Engineer: The target is a pyridoxamine 5'-phosphate oxidase family protein from the Patescibacteria group.

Target sequence: MAEDIKNLVVSILEKGYLMTLATSDENGVWASDVIFVHDGALGIYWLSETDTRHSKAIARNPRVAGTITTSNNKDEKNVGIQFEGNAEKIEGDILEIAVKHRAKRGKQAPSRIGEILDEGESWYRITPAKIELIYESLFGFDKRVLEVGN

Starting minibinder: GMEVELIEIEDPSKPPDSPVYRIIYVITIDGVDYIFPAPDPVKSEEELEEYIEEAREVFEKHGSKKARIIVIR

Co-folded model of the target and the binder:
Amino acid sequence: MAEDIKNLVVSILEKGYLMTLATSDENGVWASDVIFVHDGALGIYWLSETDTRHSKAIARNPRVAGTITTSNNKDEKNVGIQFEGNAEKIEGDILEIAVKHRAKRGKQAPSRIGEILDEGESWYRITPAKIELIYESLFGFDKRVLEVGN
Amino acid sequence: GMEVELIEIEDPSKPPDSPVYRIIYVITIDGVDYIFPAPDPVKSEEELEEYIEEAREVFEKHGSKKARIIVIR
């Protein structure tokens, strides 16, 4: 049962392209769309300049929320996730994440492959604490919840 | 620690003395191949060796377990 819900969440992460990220700063709530990838531990990663409003908000307050929706056409039943967690700027070994992110965008390699590592920006990660699954064809309007350890 | 494989393929349609090379980077993650053809041809042996060595350093340093550098000569 919990493994089945996790597998559905993973399938949404695999199919999804954009995450809507909600952040909070002294001027209120902000929402921004970022292209994301995921890892096997349900970490969600994206690339952003550190001077964007959402990046500055995370630096001051790591508490965030997000949505990923794969049902984008008028005739599709709703499929997506809503989640909350902590976001952080990350450093270190990001090659596999960078490869996946570049591939998802369909962007050709640069002549010097090392340029894919950060592309002049910074990597960010959400470690979700709670994920709510919306899968209308399976559960109707009844959301399923996946609690994720940090 | 990763193993980076260099694979050289001859293009039989090219003149035998053509100094134009193409590079394709392939990174395998969890059994999936991610393929990145470099956008521009490489126009000298010296530059080709530089690009190969830089790619080896990136793949070995950052922990990819399976990577291939394919050179079409």

Analyst: All structures and outcomes here come from comparing computed complexes, not from measurement.

Engineer: The first trial changes the binder's Y to V at position 25, A to I at 55 and F to A at 59. Is this a stronger binder?

Analyst: No, it's predicted to be far weaker. The binder's Y25 and F59 both rest against target I113, which A55 grazes, and Y25 hydrogen-bonds to the target's S111 backbone. The variant has no reliable placement, perhaps because removing both rings leaves I113 poorly covered. The starting design remains the parent.

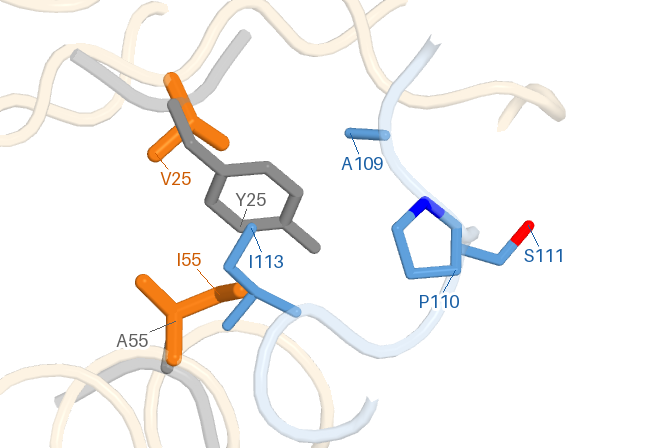
Y to V at 25 and A to I at 55, overlaid on the parent's pose near target S111 and I113, with old side chains gray, new ones orange and target residues blue. These views use one predicted model apiece and draw its polar contacts as dashes; a bond that most other predictions lack is treated as absent in the text.

Engineer: With A to L at position 38, P to K at 39 and V to F at 58, would binding suffer?

Analyst: No, predicted binding improves. In the binder's loop, L38 packs against target S111, which alanine only brushed. K39 trades proline's contacts for packing on target A109 and a backbone hydrogen bond with P110, plausibly because lysine has the amide hydrogen that proline lacks. On the binder's helix, F58 keeps valine's contacts with target I113, G114 and L117 and also reaches L95, as suits a larger hydrophobic group. No mutation can be credited alone, and all three enter the new parent.

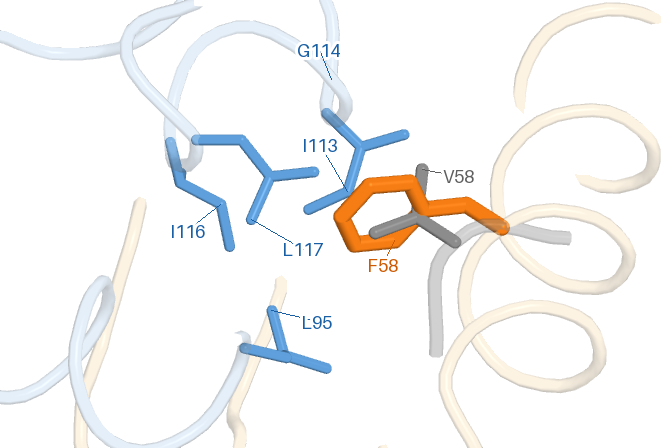
V to F at 58, among target L95, I113, G114, I116 and L117.

Engineer: Which way does binding move with P to M at position 37, K to Y at 39 and E to Y at 54?

Analyst: Sharply downward, in the prediction. The binder's position 37 remains marginal. Its Y39 shifts to target Q108 and loses the bond to P110, while its Y54 still touches target R112 and I113 but cannot form glutamate's salt bridge with R112. Those two polar losses may explain the drop.

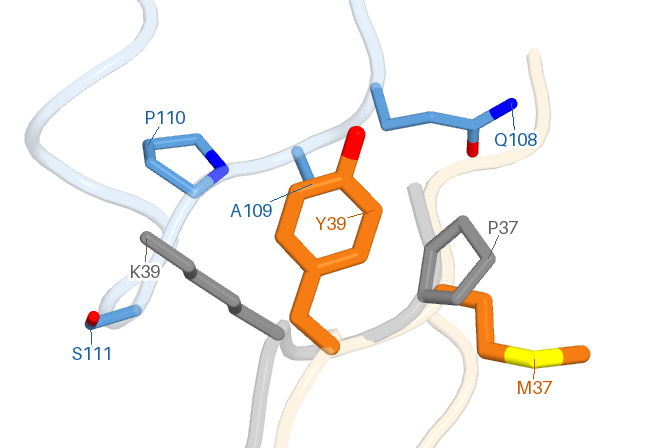
K to Y at 39 and P to M at 37, beside target Q108 through S111.

Engineer: Do I to W at position 27, I to D at 29 and E to W at 54 weaken or strengthen the grip?

Analyst: They greatly weaken the predicted grip. The parent's I27 and I29 lie on a strand against target V99, and its E54 pairs with target R112. No dependable pose emerges, but extra bulk beside V99, an acid near target E96 and a missing salt bridge are all plausible costs.

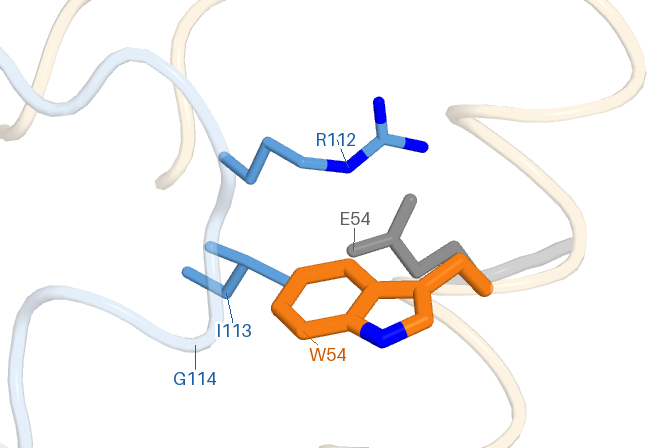
E to W at 54, overlaid on the parent's pose beside target R112 and I113.

Engineer: Would you expect Y to W at position 34, E to R at 54 and F to Y at 58 to destabilise the complex?

Analyst: Yes, severely. The parent's Y34 lies along target V99, K100 and A103, and its F58 occupies a hydrophobic patch. The new contacts are uncertain, though arginine at 54 would put a positive charge where the parent attracts target R112.

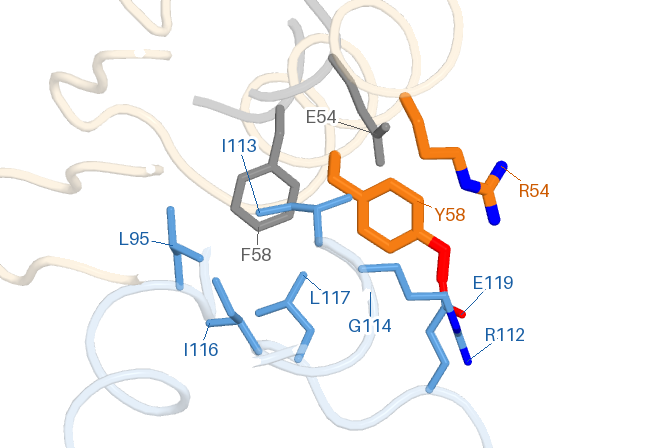
F to Y at 58 and E to R at 54, near target L95, R112, I113 and L117.

Engineer: How does Y to I at position 25, I to L at 29 and H to R at 62 rank against the parent?

Analyst: Far below it in predicted binding. The binder's I25 still meets target I113, and its R62 still meets L95 and L117. Its L29 loses only target K100, and its Y51 even gains a hydrogen bond to the I113 backbone. These contacts don't explain so large a fall.

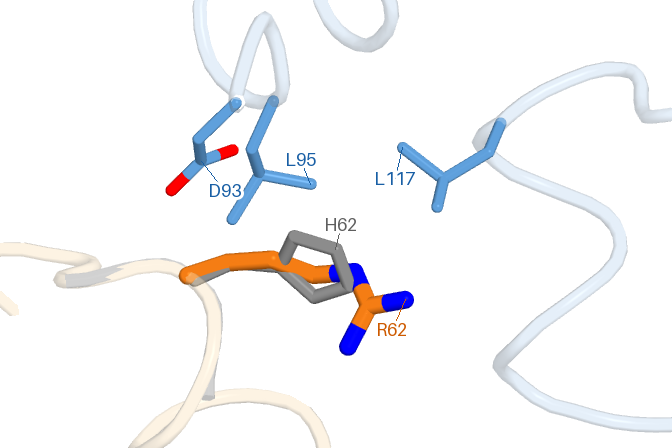
H to R at 62, beside target D93, L95 and L117.

Engineer: Do Y to R at position 51, R to L at 56 and S to A at 64 make a stronger binder?

Analyst: Yes, it's predicted to be stronger. The binder's Y51 hardly reached the target, whereas R51 packs against target R112, as L38 now does too. Arginines can stack despite their like charges, which may help here. Binder position 56 has no consistent contact before or after, and A64 just brushes target L95, so the cause is uncertain. All three mutations join the parent.

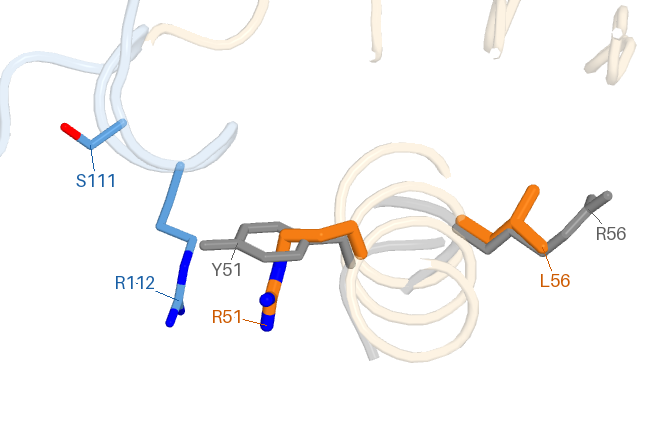
Y to R at 51 and R to L at 56, with target S111 and R112.

Engineer: Would binding suffer with F to W at position 36, R to N at 51 and F to M at 58?

Analyst: Yes, predicted binding suffers badly. The parent's F36 nestles among target V99, R102, P110 and I116, its F58 spans L95 to L117, and its R51 leans on R112. The variant cannot be placed reliably. Both phenylalanine sites may be particular about shape.

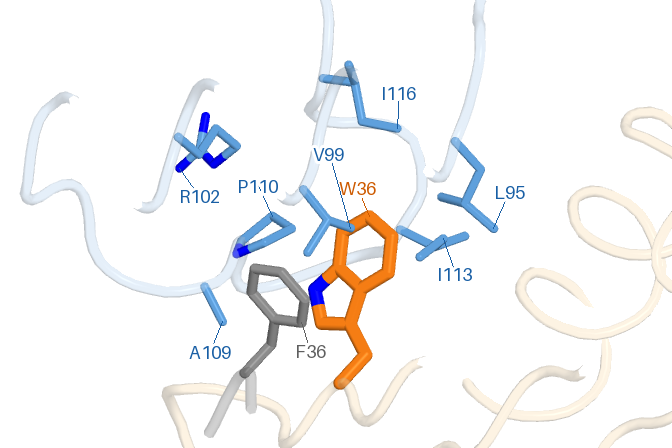
F to W at 36, near target V99, R102, P110 and I116.

Engineer: Where does binding go with K to Y at position 39, E to M at 54 and A to V at 55?

Analyst: Steeply down, by prediction, leaving no trustworthy pose. Methionine cannot reproduce the binder's salt bridge to target R112, and valine adds bulk beside I113. Tyrosine at 39 may also disturb the bond to target P110, which was missing in the earlier Y39 variant.

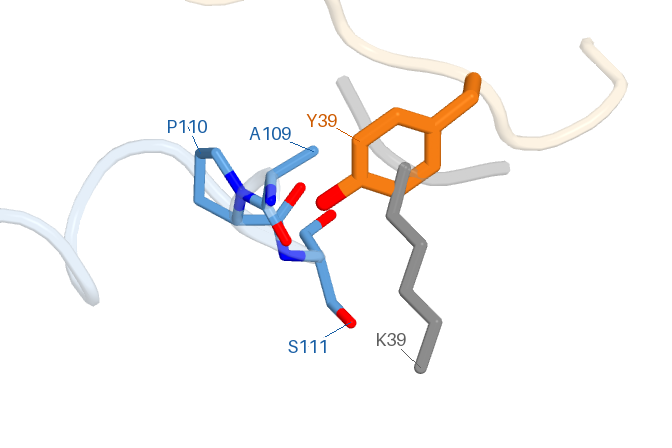
K to Y at 39, overlaid on the parent's pose beside target A109, P110 and S111.

Engineer: What do Y to V at position 34, K to S at 39 and R to D at 51 do to the grip?

Analyst: They weaken it greatly in the model. An aspartate near target R112 sounds attractive, but all three side chains shrink, possibly giving up packing on target V99, K100, A103, A109 and R112. With the pose unresolved and the mutations combined, the aspartate can't be judged separately.

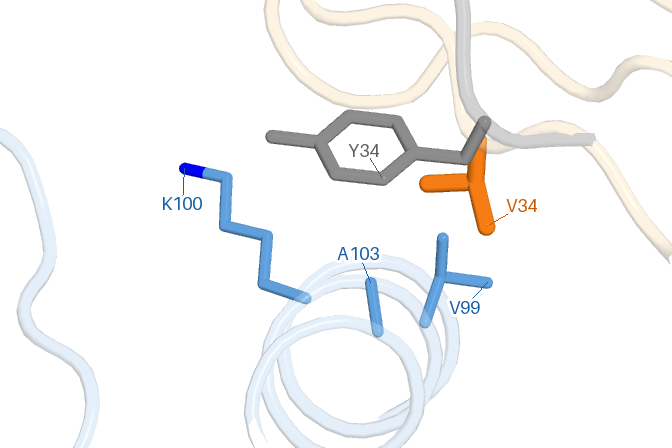
Y to V at 34, overlaid on the parent's pose beside target V99, K100 and A103.

Engineer: Are Y to P at position 34, F to Y at 58 and F to M at 59 likely to destabilise the complex?

Analyst: Yes, the modelled complex is much less stable, with no clear docking position. Proline removes the binder's ring from the target helix bearing V99 and tends to disrupt strands. The other mutations alter both phenylalanines covering target I113.

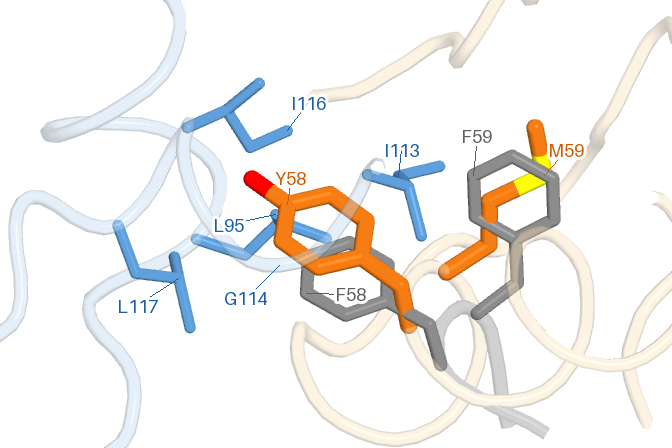
F to Y at 58 and F to M at 59, overlaid on the parent's pose near target L95, I113 and L117.

Engineer: Where would you rank K to R at position 39, F to Y at 58 and K to Q at 65?

Analyst: Far below the parent, as predicted. The binder's R39 preserves the bond to target P110 and adds contact with S111. However, its Y58 loses target I116, and its Q65 gives up lysine's salt bridge with target E96. That lost pairing, or a hydroxyl in a hydrophobic patch, could be responsible.

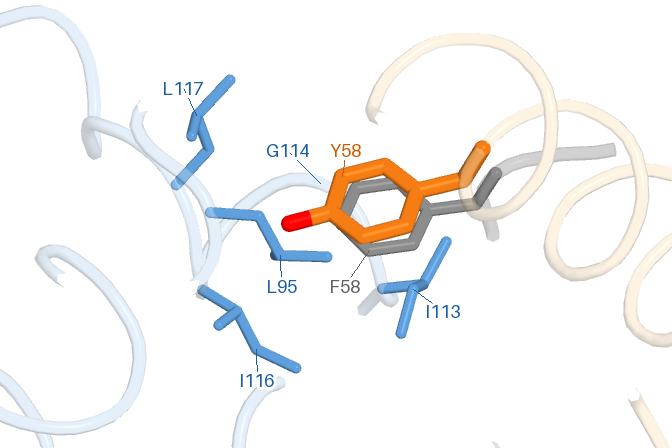
F to Y at 58, among target L95, I113, I116 and L117.

Engineer: Is the binder stronger with Y to D at position 25, A to V at 55 and F to I at 58?

Analyst: No, it's expected to be far weaker. All three binder positions border target I113. No credible pose shows the new contacts, but a charge suits that hydrophobic neighbour poorly, and isoleucine lacks phenylalanine's reach.

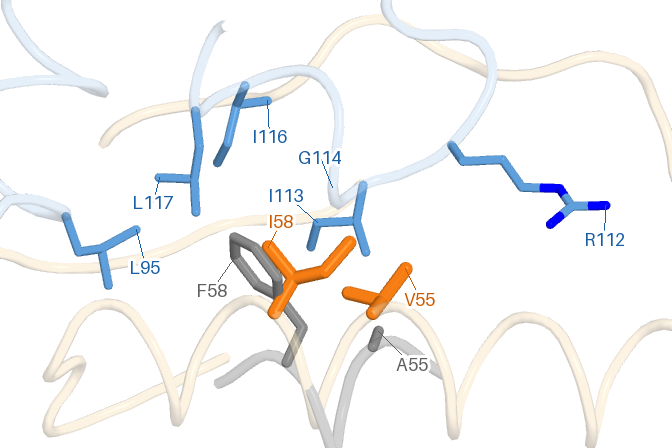
F to I at 58 and A to V at 55, overlaid on the parent's pose near target L95, I113 and L117.

Engineer: Would I to V at position 27, K to H at 39 and E to L at 54 hurt binding?

Analyst: Yes, heavily in the prediction, and the placement becomes uncertain. The parent uses these residues against target V99, P110 and R112, respectively. Valine offers less packing surface and leucine cannot form a salt bridge, though histidine's effect is unclear.

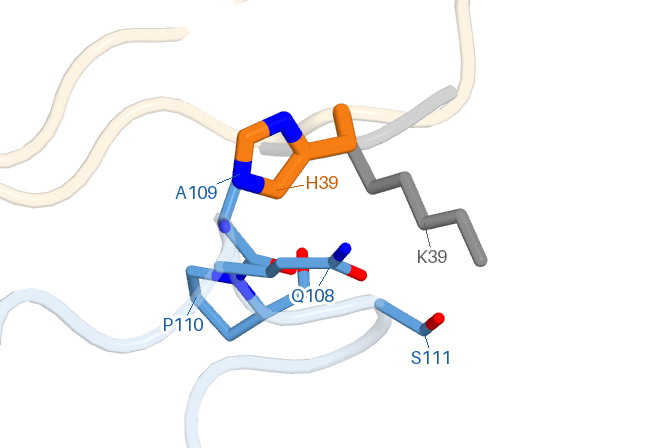
K to H at 39, overlaid on the parent's pose beside target Q108 through S111.

Engineer: Which direction does binding take with F to V at position 36, K to L at 39 and H to V at 62?

Analyst: Far downward, as computed, without a settled pose. The parent's F36 bridges target V99 and P110, and its H62 covers target L95 and L117. Valines are probably too short for those jobs.

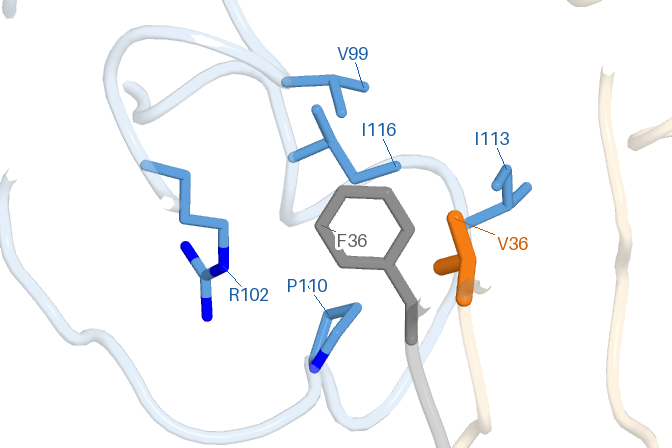
F to V at 36, near target V99, R102, P110 and I116.

Engineer: Do L to V at position 38, E to Y at 54 and F to W at 58 tighten or loosen the grip?

Analyst: They loosen the predicted grip considerably. The binder's V38 only skims the target loop where leucine packed on S111 and R112. Its Y54 loses the salt bridge, and its W58 loses target I116. Even the unchanged K39 loses its bond to target P110, suggesting the loop sits differently despite some new packing elsewhere.

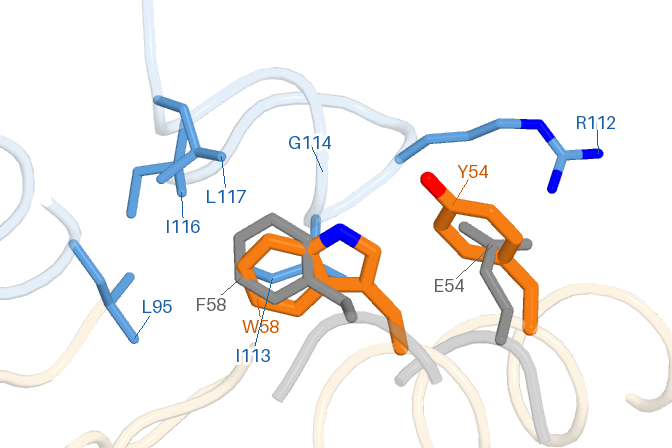
F to W at 58 and E to Y at 54, near target L95, R112, I113 and I116.

Engineer: Would you expect I to A at position 29, K to L at 39 and F to Q at 59 to destabilise the complex?

Analyst: Yes, greatly. The binder's L39 keeps lysine's contacts, including the backbone bond, so that bond doesn't require lysine. But its A29 loses target V99 and its Q59 loses I113. A salt bridge forms between binder D30 and target K100, while the one between binder K65 and target E96 disappears. Lost hydrophobic packing is a plausible cause.

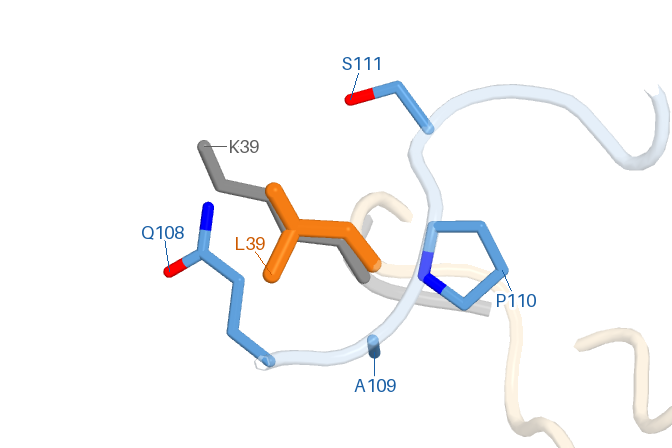
K to L at 39, beside target Q108 through S111.

Engineer: Which design is best overall?

Analyst: The parent from the seventh trial, carrying L38, K39, R51, L56, F58 and A64. It is predicted to bind far better than the starting design, with a confidently modelled interface.

Final sequence: GMEVELIEIEDPSKPPDSPVYRIIYVITIDGVDYIFPLKDPVKSEEELEERIEEALEFFEKHGAKKARIIVIR

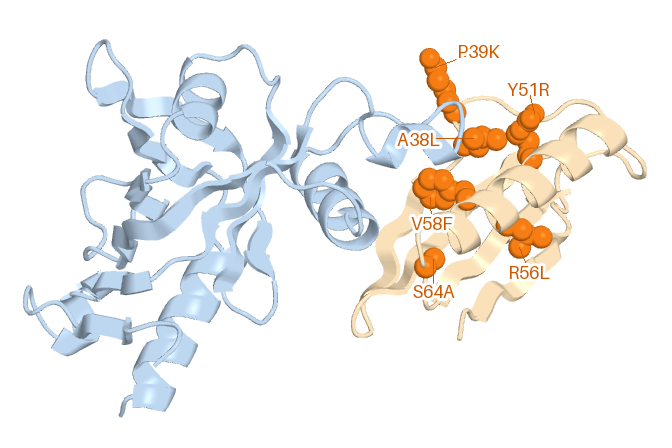
The whole final complex, with the target pale blue, the binder pale orange and side chains that differ from the start as orange spheres.

Engineer: What does this target want from a binder?

Analyst: The predictions favor broad hydrophobic coverage, though every trial combines mutations, so individual preferences are inferred. On the binder's strands, I27, I29, Y34 and F36 cover the target helix around V99. Binder Y25, F58, F59 and H62 supply rings for the patch formed by target L95, I113 and L117.

Along the target's loop, the predictions favor leucine at binder position 38, a residue at 39 that allows the backbone bond to P110, and arginine at 51 packing on R112. Binder E54 and K65 provide opposite charges for target R112 and E96.

They argue against shrinking the hydrophobic side chains or making them polar, losing the acid at 54, and replacing phenylalanine at 36 or 58, even with a larger ring.